Engineer: The target is a ParB/Srx family N-terminal domain-containing protein from Gammaproteobacteria: MIRSKGGGKLYSVSGPIKPVGIVSSFDANDIRFSQNTVSYNKTEQSNGMKYTYDDLVSSMKKDGWKGEPVDVIKMPDGKVTSMDNTRIRAAREAGIKVQANLRDFDEALPKDMVDSGRFGLAKTWGEAITGRINNQSGGFSKNNPNGSAEFPRVTGKDK

The starting nanobody, numbered sequentially like the target, is: EVQLLESGGGEVQPGGSLRLSCAASGFTFSPKAMSWYRQAPGKQREWVSYIFPLGLANPAESVKGRFTISRDNAKNTLYLQMSSLRAEDTAVYYCAKQRRTRVTSLDLEEDYVWGQGTLVTVKP

The predicted pose of the binder on its target:
């Protein structure tokens, strides 16, 4: 659920864990969004805990980046875009860098993502993120075929 | 060895049409996403359009509605049908496929294998 709406895990409750290997630290301002909205009210995937977008920003300001790296895709125009719109938006607002796995546009999706069915018939990261962008309402993909640098609107706060 | 050979460029009047072709060899064409790029005099190379193996395609905003990318997997050929051409479309047009990379840096020139290009000139 969270992967299909904002990608990746929200944050870790076990404190900072620095990944070993190819993970790169990215300026959150350099990563484009694949959605025009993110939800204000959130549920942690692993334990059902409810929290808000503001809680996430506060956590990032206090403790920095936590949780698994986001996936960022090299788009054909030479910039990067991600399906983890909520954590990237929050990291930009909190003024912190994100931890990211850099994916080639034509790189195969992991088997678990293919088998999930959440990405339709996509076989590659490029197909998956293009599908995400093309499914956005309000004509998003018309002006943003490779993603948008503009902040997604936070929705649902008044509920 | 990977080879991408563009053709079909030339001079055309504003509002005219051209069809570019890219003959591909040295790799398995049908499962690869393919792209067109262009480079105008004095400008950086910019993305024009891409197409996935099964035909889903996206154009850059500047050419949307005017340029159509297509592919013939049986002939290992990529096409760009250009219409309603404008002076700002004057450029060398390149066929490209993504190179497999293991690096964490972003470098468009290193991320793609390029053809030699074909010149399109739209008269003022």
């Amino acid at each position: 659920m969270i992967r299909s709406k904002g990608g990746g895990k929200l944050y870790s409750v076990s404190g900072p864990i620095k990944p070993v290997g190819i993970v790169s630290s990215f300026d959150a301002n350099d990563i484009r969004f694949s959605q025009n909205t993110v939800s204000y009210n959130k549920t942690e995937q692993s334990n059902g805990m409810k929290y808000t977008y503001d809680d996430l920003v506060s956590s990032m300001k206090k403790d920095g980046w936590k949780g698994e790296p986001v996936d960022v895709i090299k788009m054909p125009d030479g910039k990067v875009t991600s399906m983890d719109n909520t954590r990237i938006r929050a990291a930009r607002e909190a003024g912190i860098k994100v931890q990211a796995n850099l994916r080639d546009f034509d790189e195969a999706l992991p088997k678990d993502m293919v088998d999930s069915g959440r990405f339709g018939l996509a076989k590659t990261w490029g197909e998956a993120i293009t599908g995400r962008i093309n499914n956005q309402s309000g004509g998003f993909s018309k002006n943003n075929p490779n993603g948008s640098a503009e902040f997604p609107r936070v929705t649902g706060k008044d509920k | 060895e990977v080879q991408l050979l563009e053709s079909g460029g030339g001079e055309v009047q504003p509002g005219g049409s051209l069809r570019l072709s890219c003959a591909a060899s040295g790799f398995t064409f049908s499962p690869k996403a393919m792209s067109w790029y262009r480079q105008a005099p004095g400008k950086q190379r910019e993305w024009v359009s891409y197409i996935f193996p099964l035909g889903l395609a996206n154009p850059a905003e500047s050419v949307k509605g005017r340029f159509t990318i297509s592919r013939d997997n049986a002939k290992n050929t990529l096409y760009l049908q250009m219409s309603s051409l404008r002076a700002e479309d004057t450029a060398v047009y390149y066929c490209a496929k993504q190179r497999r990379t293991r690096v964490t840096s972003l470098d468009l020139e290193e991320d793609y294998v390029w053809g030699q290009g074909t010149l399109v000139t739209v008269k003022p």

Analyst: Every structure and binding effect here is a model's prediction, presumably a reasonable guess, but not a measurement.

Engineer: What does N58→Y + Y112→L do to the binder?

Analyst: The modelled interaction gets much weaker. Originally, N58 in CDR2 grazes target T130 and P145, and Y112 in CDR3 grazes target P76. The variant has no reliable placement, so neither replacement can be singled out.

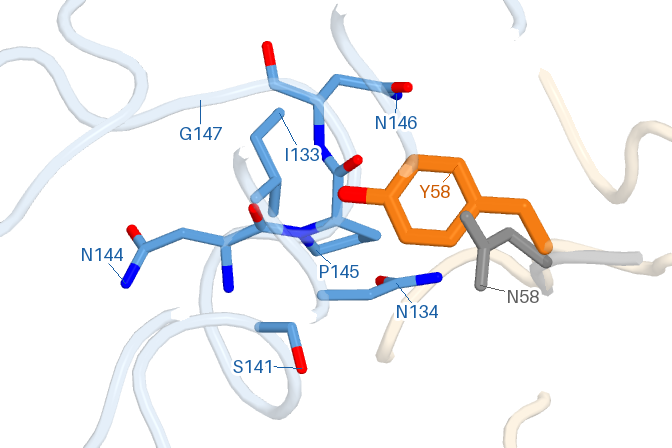
N58→Y overlaid on the earlier pose near target N134, P145 and N146, with the old side chain gray, the new orange and target residues blue. Each close-up shows one of several predicted models, with close polar atoms joined by dashes; the text counts only contacts that most of the models share.

Engineer: And Q98→I + L108→H, both in CDR3?

Analyst: They are expected to hurt badly. Q98 rests against target D104 and F105 and hydrogen-bonds to the backbone of F105 and D106, while L108 only brushes target P76 and G78. Isoleucine's side chain cannot form those bonds, a plausible cause, though the new pose is uncertain.

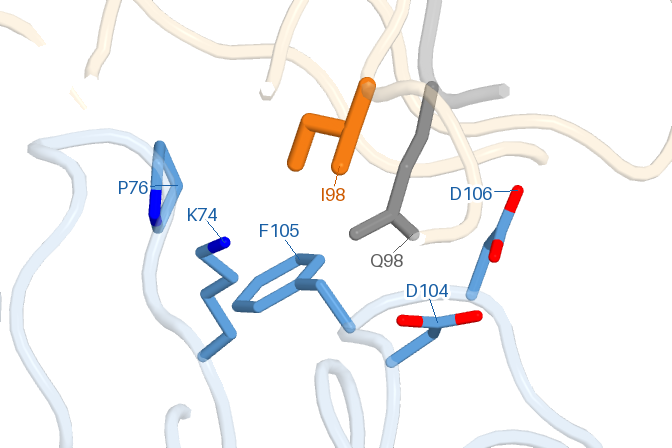
Q98→I beside target D104, F105 and D106.

Engineer: What about P31→S in CDR1?

Analyst: The predicted effect is positive, and this becomes the current lead. Proline skims target D106 and serine holds no lasting contact, so contacts don't explain the gain. Removing proline's rigid ring may let the loop settle.

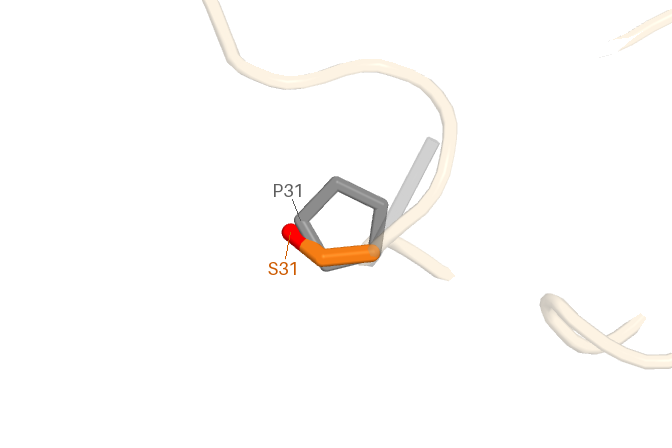
P31→S, with no target residue close enough to draw.

Engineer: How does Y50→D + L108→Y compare with that lead?

Analyst: It is far less likely to bind, by the model, and finds no dependable pose. In the lead, Y50 of CDR2 lies against target P76, F105 and T130, hydrogen-bonding to the last, and L108 meets target G78. Putting a short, charged group where a ring covers nonpolar residues may be costly.

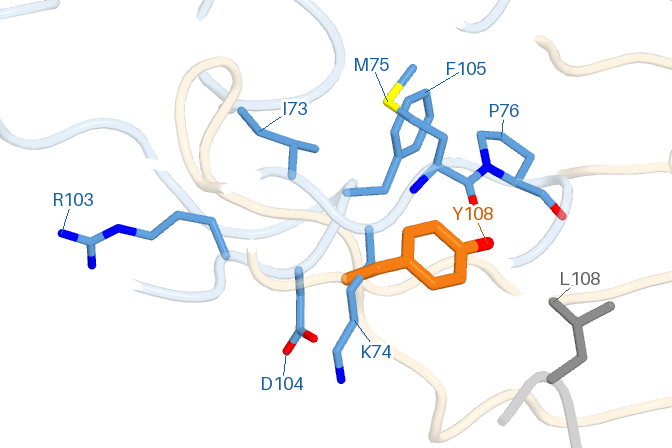
L108→Y overlaid on the earlier pose near target K74, M75 and P76.

Engineer: What happens with V103→K + T104→L in CDR3?

Analyst: The pair is predicted to stabilize the complex, and joins S31 in the current lead. Position 103 trades a backbone hydrogen bond to target K74 for a glancing contact with I22. Where T104 hardly reaches target L102, leucine nestles against I22, S24, F26 and L102. Covering this largely hydrophobic patch probably helps, although the replacements aren't separated.

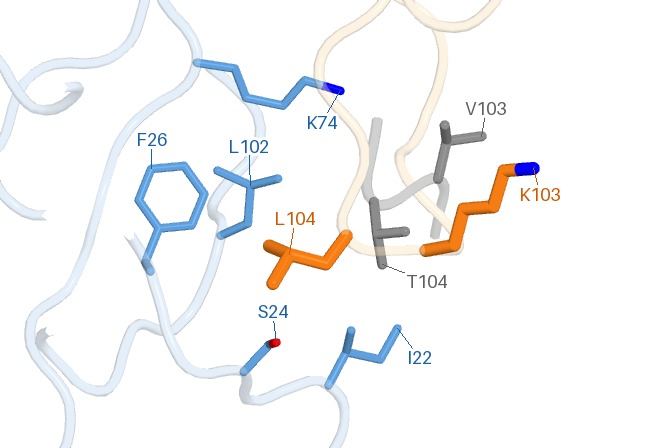
V103→K + T104→L with target I22, S24, F26, K74 and L102.

Engineer: And D111→Q, further along that loop?

Analyst: The prediction is essentially unchanged, so the lead keeps D111. Glutamine gives up the salt bridge to target K74 but still touches it, and hydrogen-bonds to the target's G78 backbone. Binder L106 also loses packing. Gains and losses may cancel.

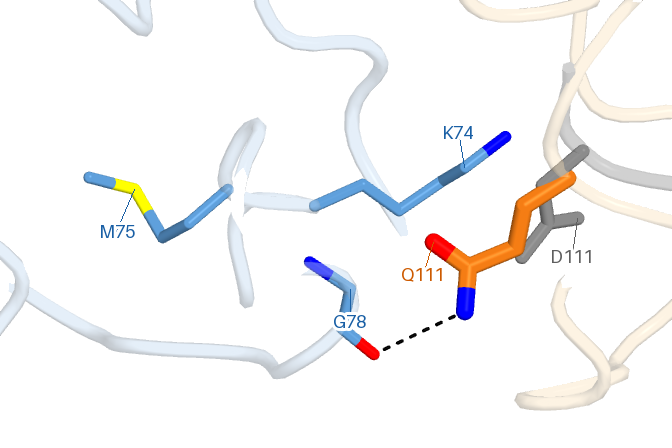
D111→Q near target K74, M75 and G78.

Engineer: What of A33→Y + N58→W?

Analyst: The predicted effect is strongly negative. In CDR1, A33 sits against target F105, and its backbone hydrogen-bonds to target D106. Tyrosine touches both but loses the bond. W58 reaches target T130, N134 and S141, while binder K32 and Y37 lose contacts. The added bulk may shift the binder out of register.

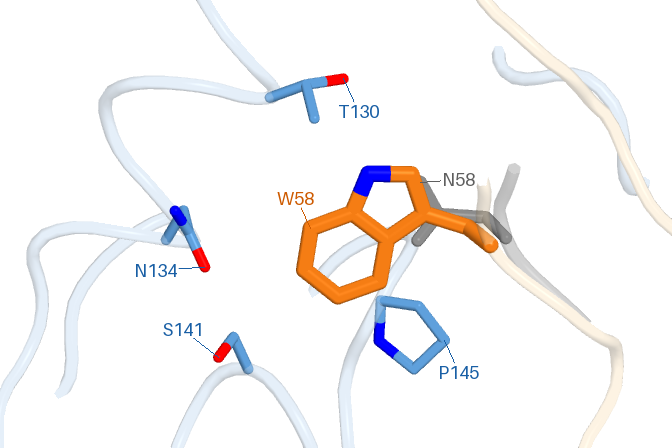
N58→W among target T130, N134, S141 and P145.

Engineer: How does R102→G + Y112→L fare?

Analyst: It is predicted to destabilize the complex severely, leaving no trustworthy pose. Binder R102 only grazes target I22, but in this lead Y112 leans on target P76 and hydrogen-bonds to the M75 and P76 backbone. Both variants containing L112 do poorly, suggesting the ring matters, though glycine could also loosen CDR3.

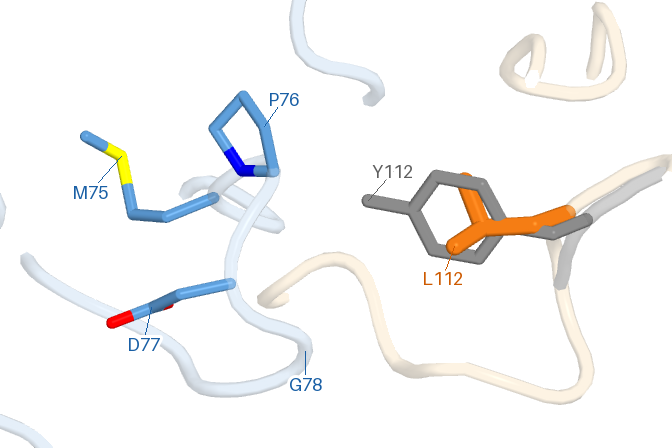
Y112→L overlaid on the earlier pose near target M75, P76, D77 and G78.

Engineer: And Q98→I + S105→W?

Analyst: The modelled interaction weakens sharply. The lead's Q98 bonds to the target backbone at K74 and F105, whereas S105 just skims target K74 and L102. Losing the amide is again a suspect, but with no clear pose, crowding by tryptophan remains possible.

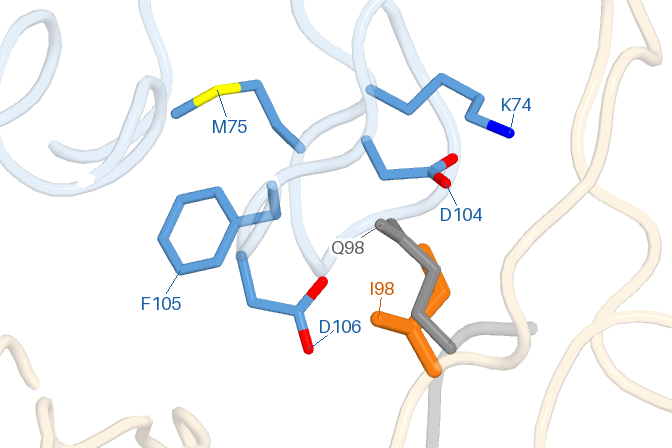
Q98→I near target K74, D104 and F105.

Engineer: What does Q98→L do alone?

Analyst: It is expected to hurt. Leucine fits against target D104, F105 and D106 but lacks glutamine's hydrogen bonds to the backbone. Nonpolar packing apparently cannot substitute for them, and Q98 stays.

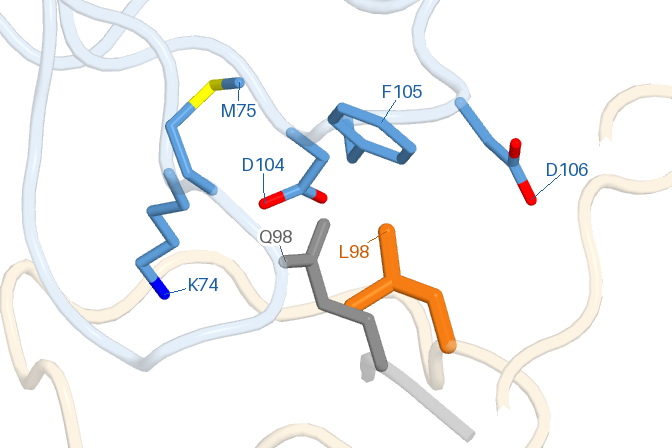
Q98→L near target K74, D104, F105 and D106.

Engineer: What about F52→W + K103→D?

Analyst: By the model, binding becomes much less likely, with no settled pose. F52 in CDR2 fits against target F105, G126, E127 and T130, where tryptophan may be too large. K103 only brushes target I22, but its charge reversal could contribute.

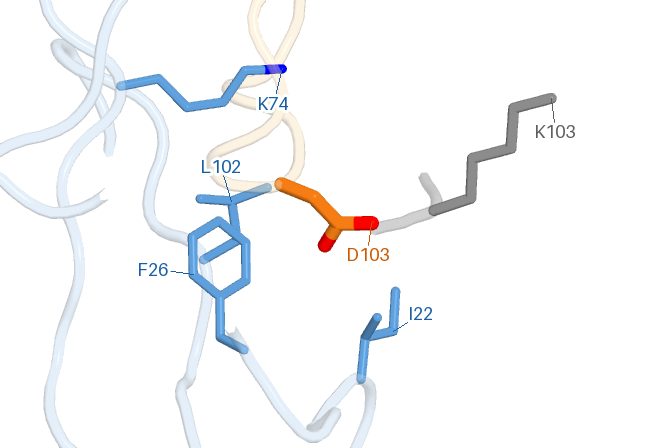
K103→D overlaid on the earlier pose near target I22, F26, K74 and L102.

Engineer: And S31→K?

Analyst: The predicted effect is neutral, and S31 stays. Either residue makes only marginal contact with target D106. That fits the idea that losing proline matters more here than gaining serine.

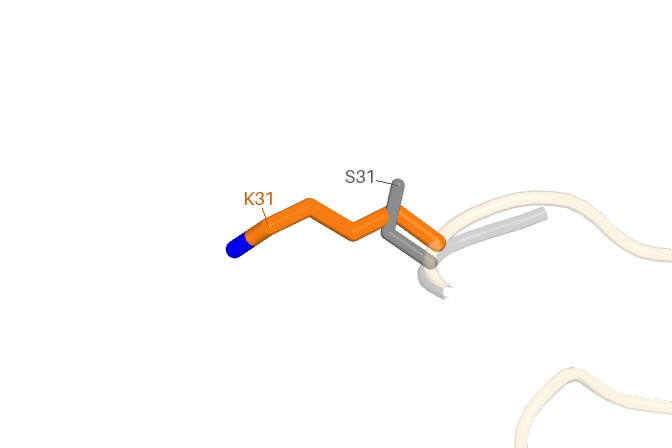
S31→K, with no target residue near enough to show.

Engineer: What comes of D107→N in CDR3?

Analyst: The modelled interaction gets weaker, so D107 remains. Neither residue touches the target consistently, and direct contacts offer no explanation. Binder Y37 loses its packing against target D77, so removing the charge may act indirectly.

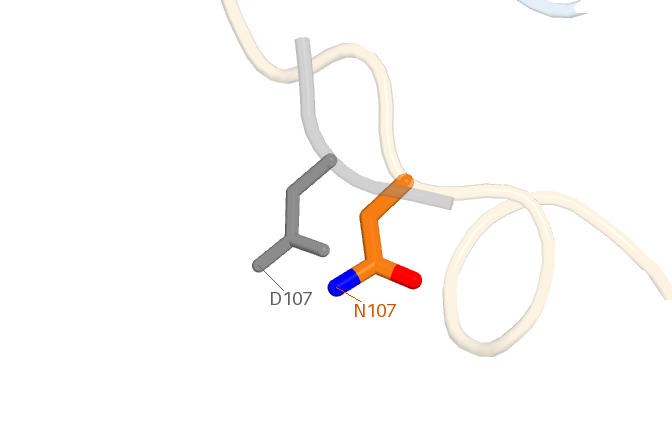
D107→N, with no target residue within drawing range.

Engineer: How about D111→Q + Y112→F?

Analyst: The modelled interaction gets stronger, and both enter the current lead. Q111 exchanges the salt bridge with target K74 for a hydrogen bond to the G78 backbone. F112 loses tyrosine's hydrogen bonds but lies against target P76 and G78. Binder S35 and Y37 gain bonds to the target backbone at P76 and D77, respectively. Since D111→Q alone is neutral, removing the hydroxyl seems to make the difference, at least alongside Q111.

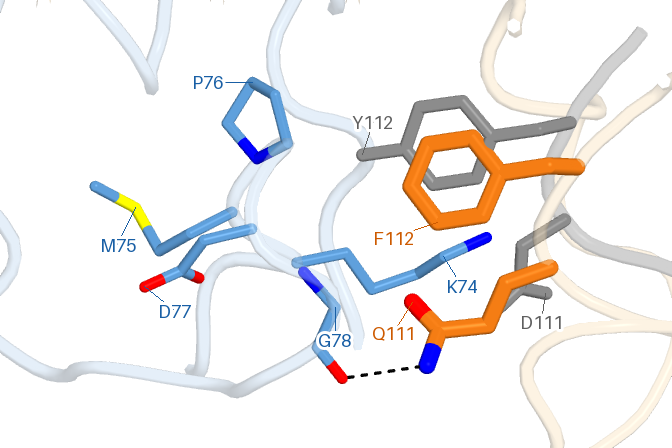
D111→Q + Y112→F beside target K74, P76, D77 and G78.

Engineer: What does R99→H do in CDR3?

Analyst: Predicted binding stays about level, and R99 is kept. Arginine bonds to target K74 through its backbone, while histidine only grazes target K74 and D104. That bond appears dispensable.

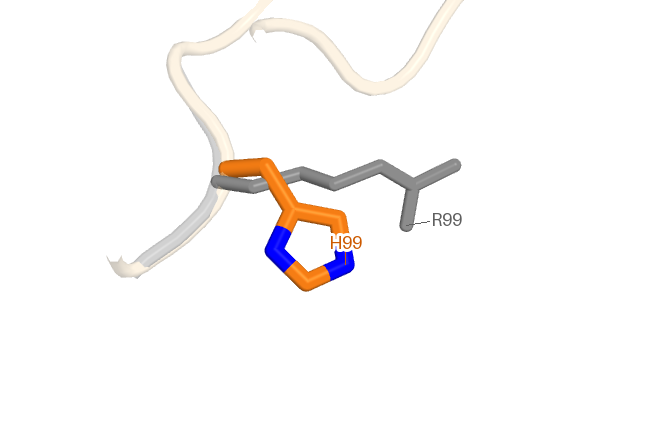
R99→H, with no target residue close enough to show.

Engineer: And K32→H in CDR1?

Analyst: It is expected neither to help nor to hurt, so K32 stays. Both side chains rest against target D106, suggesting that this contact doesn't need a full positive charge.

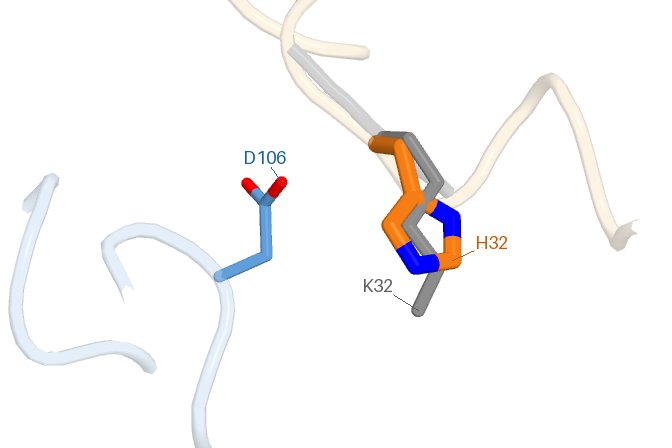
K32→H beside target D106.

Engineer: Which design is best overall?

Analyst: The one carrying P31→S + V103→K + T104→L + D111→Q + Y112→F. By the model, it is far more likely to bind than the start, and its interface is confidently predicted: EVQLLESGGGEVQPGGSLRLSCAASGFTFSSKAMSWYRQAPGKQREWVSYIFPLGLANPAESVKGRFTISRDNAKNTLYLQMSSLRAEDTAVYYCAKQRRTRKLSLDLEEQFVWGQGTLVTVKP

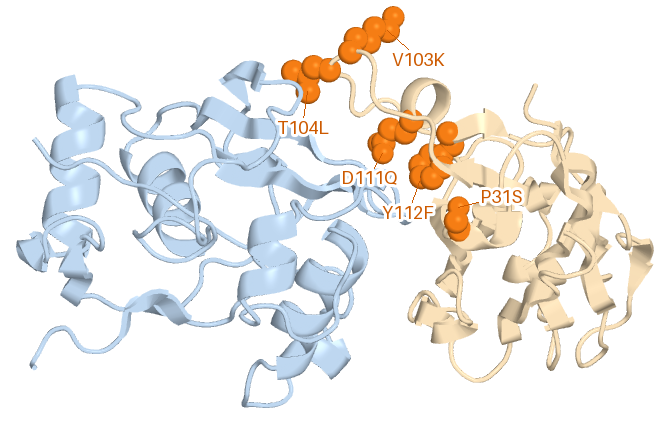
The whole final complex, with the target pale blue, the binder pale orange and side chains that differ from the start as orange spheres.

Engineer: What does this target want from a binder?

Analyst: The predictions favor aromatic Y50 and F52 and a small A33 around target F105. They favor polar side chains nearby, with Q98 bonding to the target backbone and T101 to target K74 and D104. Binder leucines 104 and 106 cover the hydrophobic surface around target F26, V80 and L102. The target's P76 to G78 stretch takes hydrogen bonds from binder S35, Y37 and Q111, and aromatic packing from W47 and F112.

Binder positions 31, 32 and 99 tolerate some change. The predictions disfavor proline at 31, aliphatic residues at 98 and asparagine at 107. Aspartate at 50, leucine at 112 and extra bulk at 33, 52 or 58 also look risky, though that evidence comes only from paired replacements.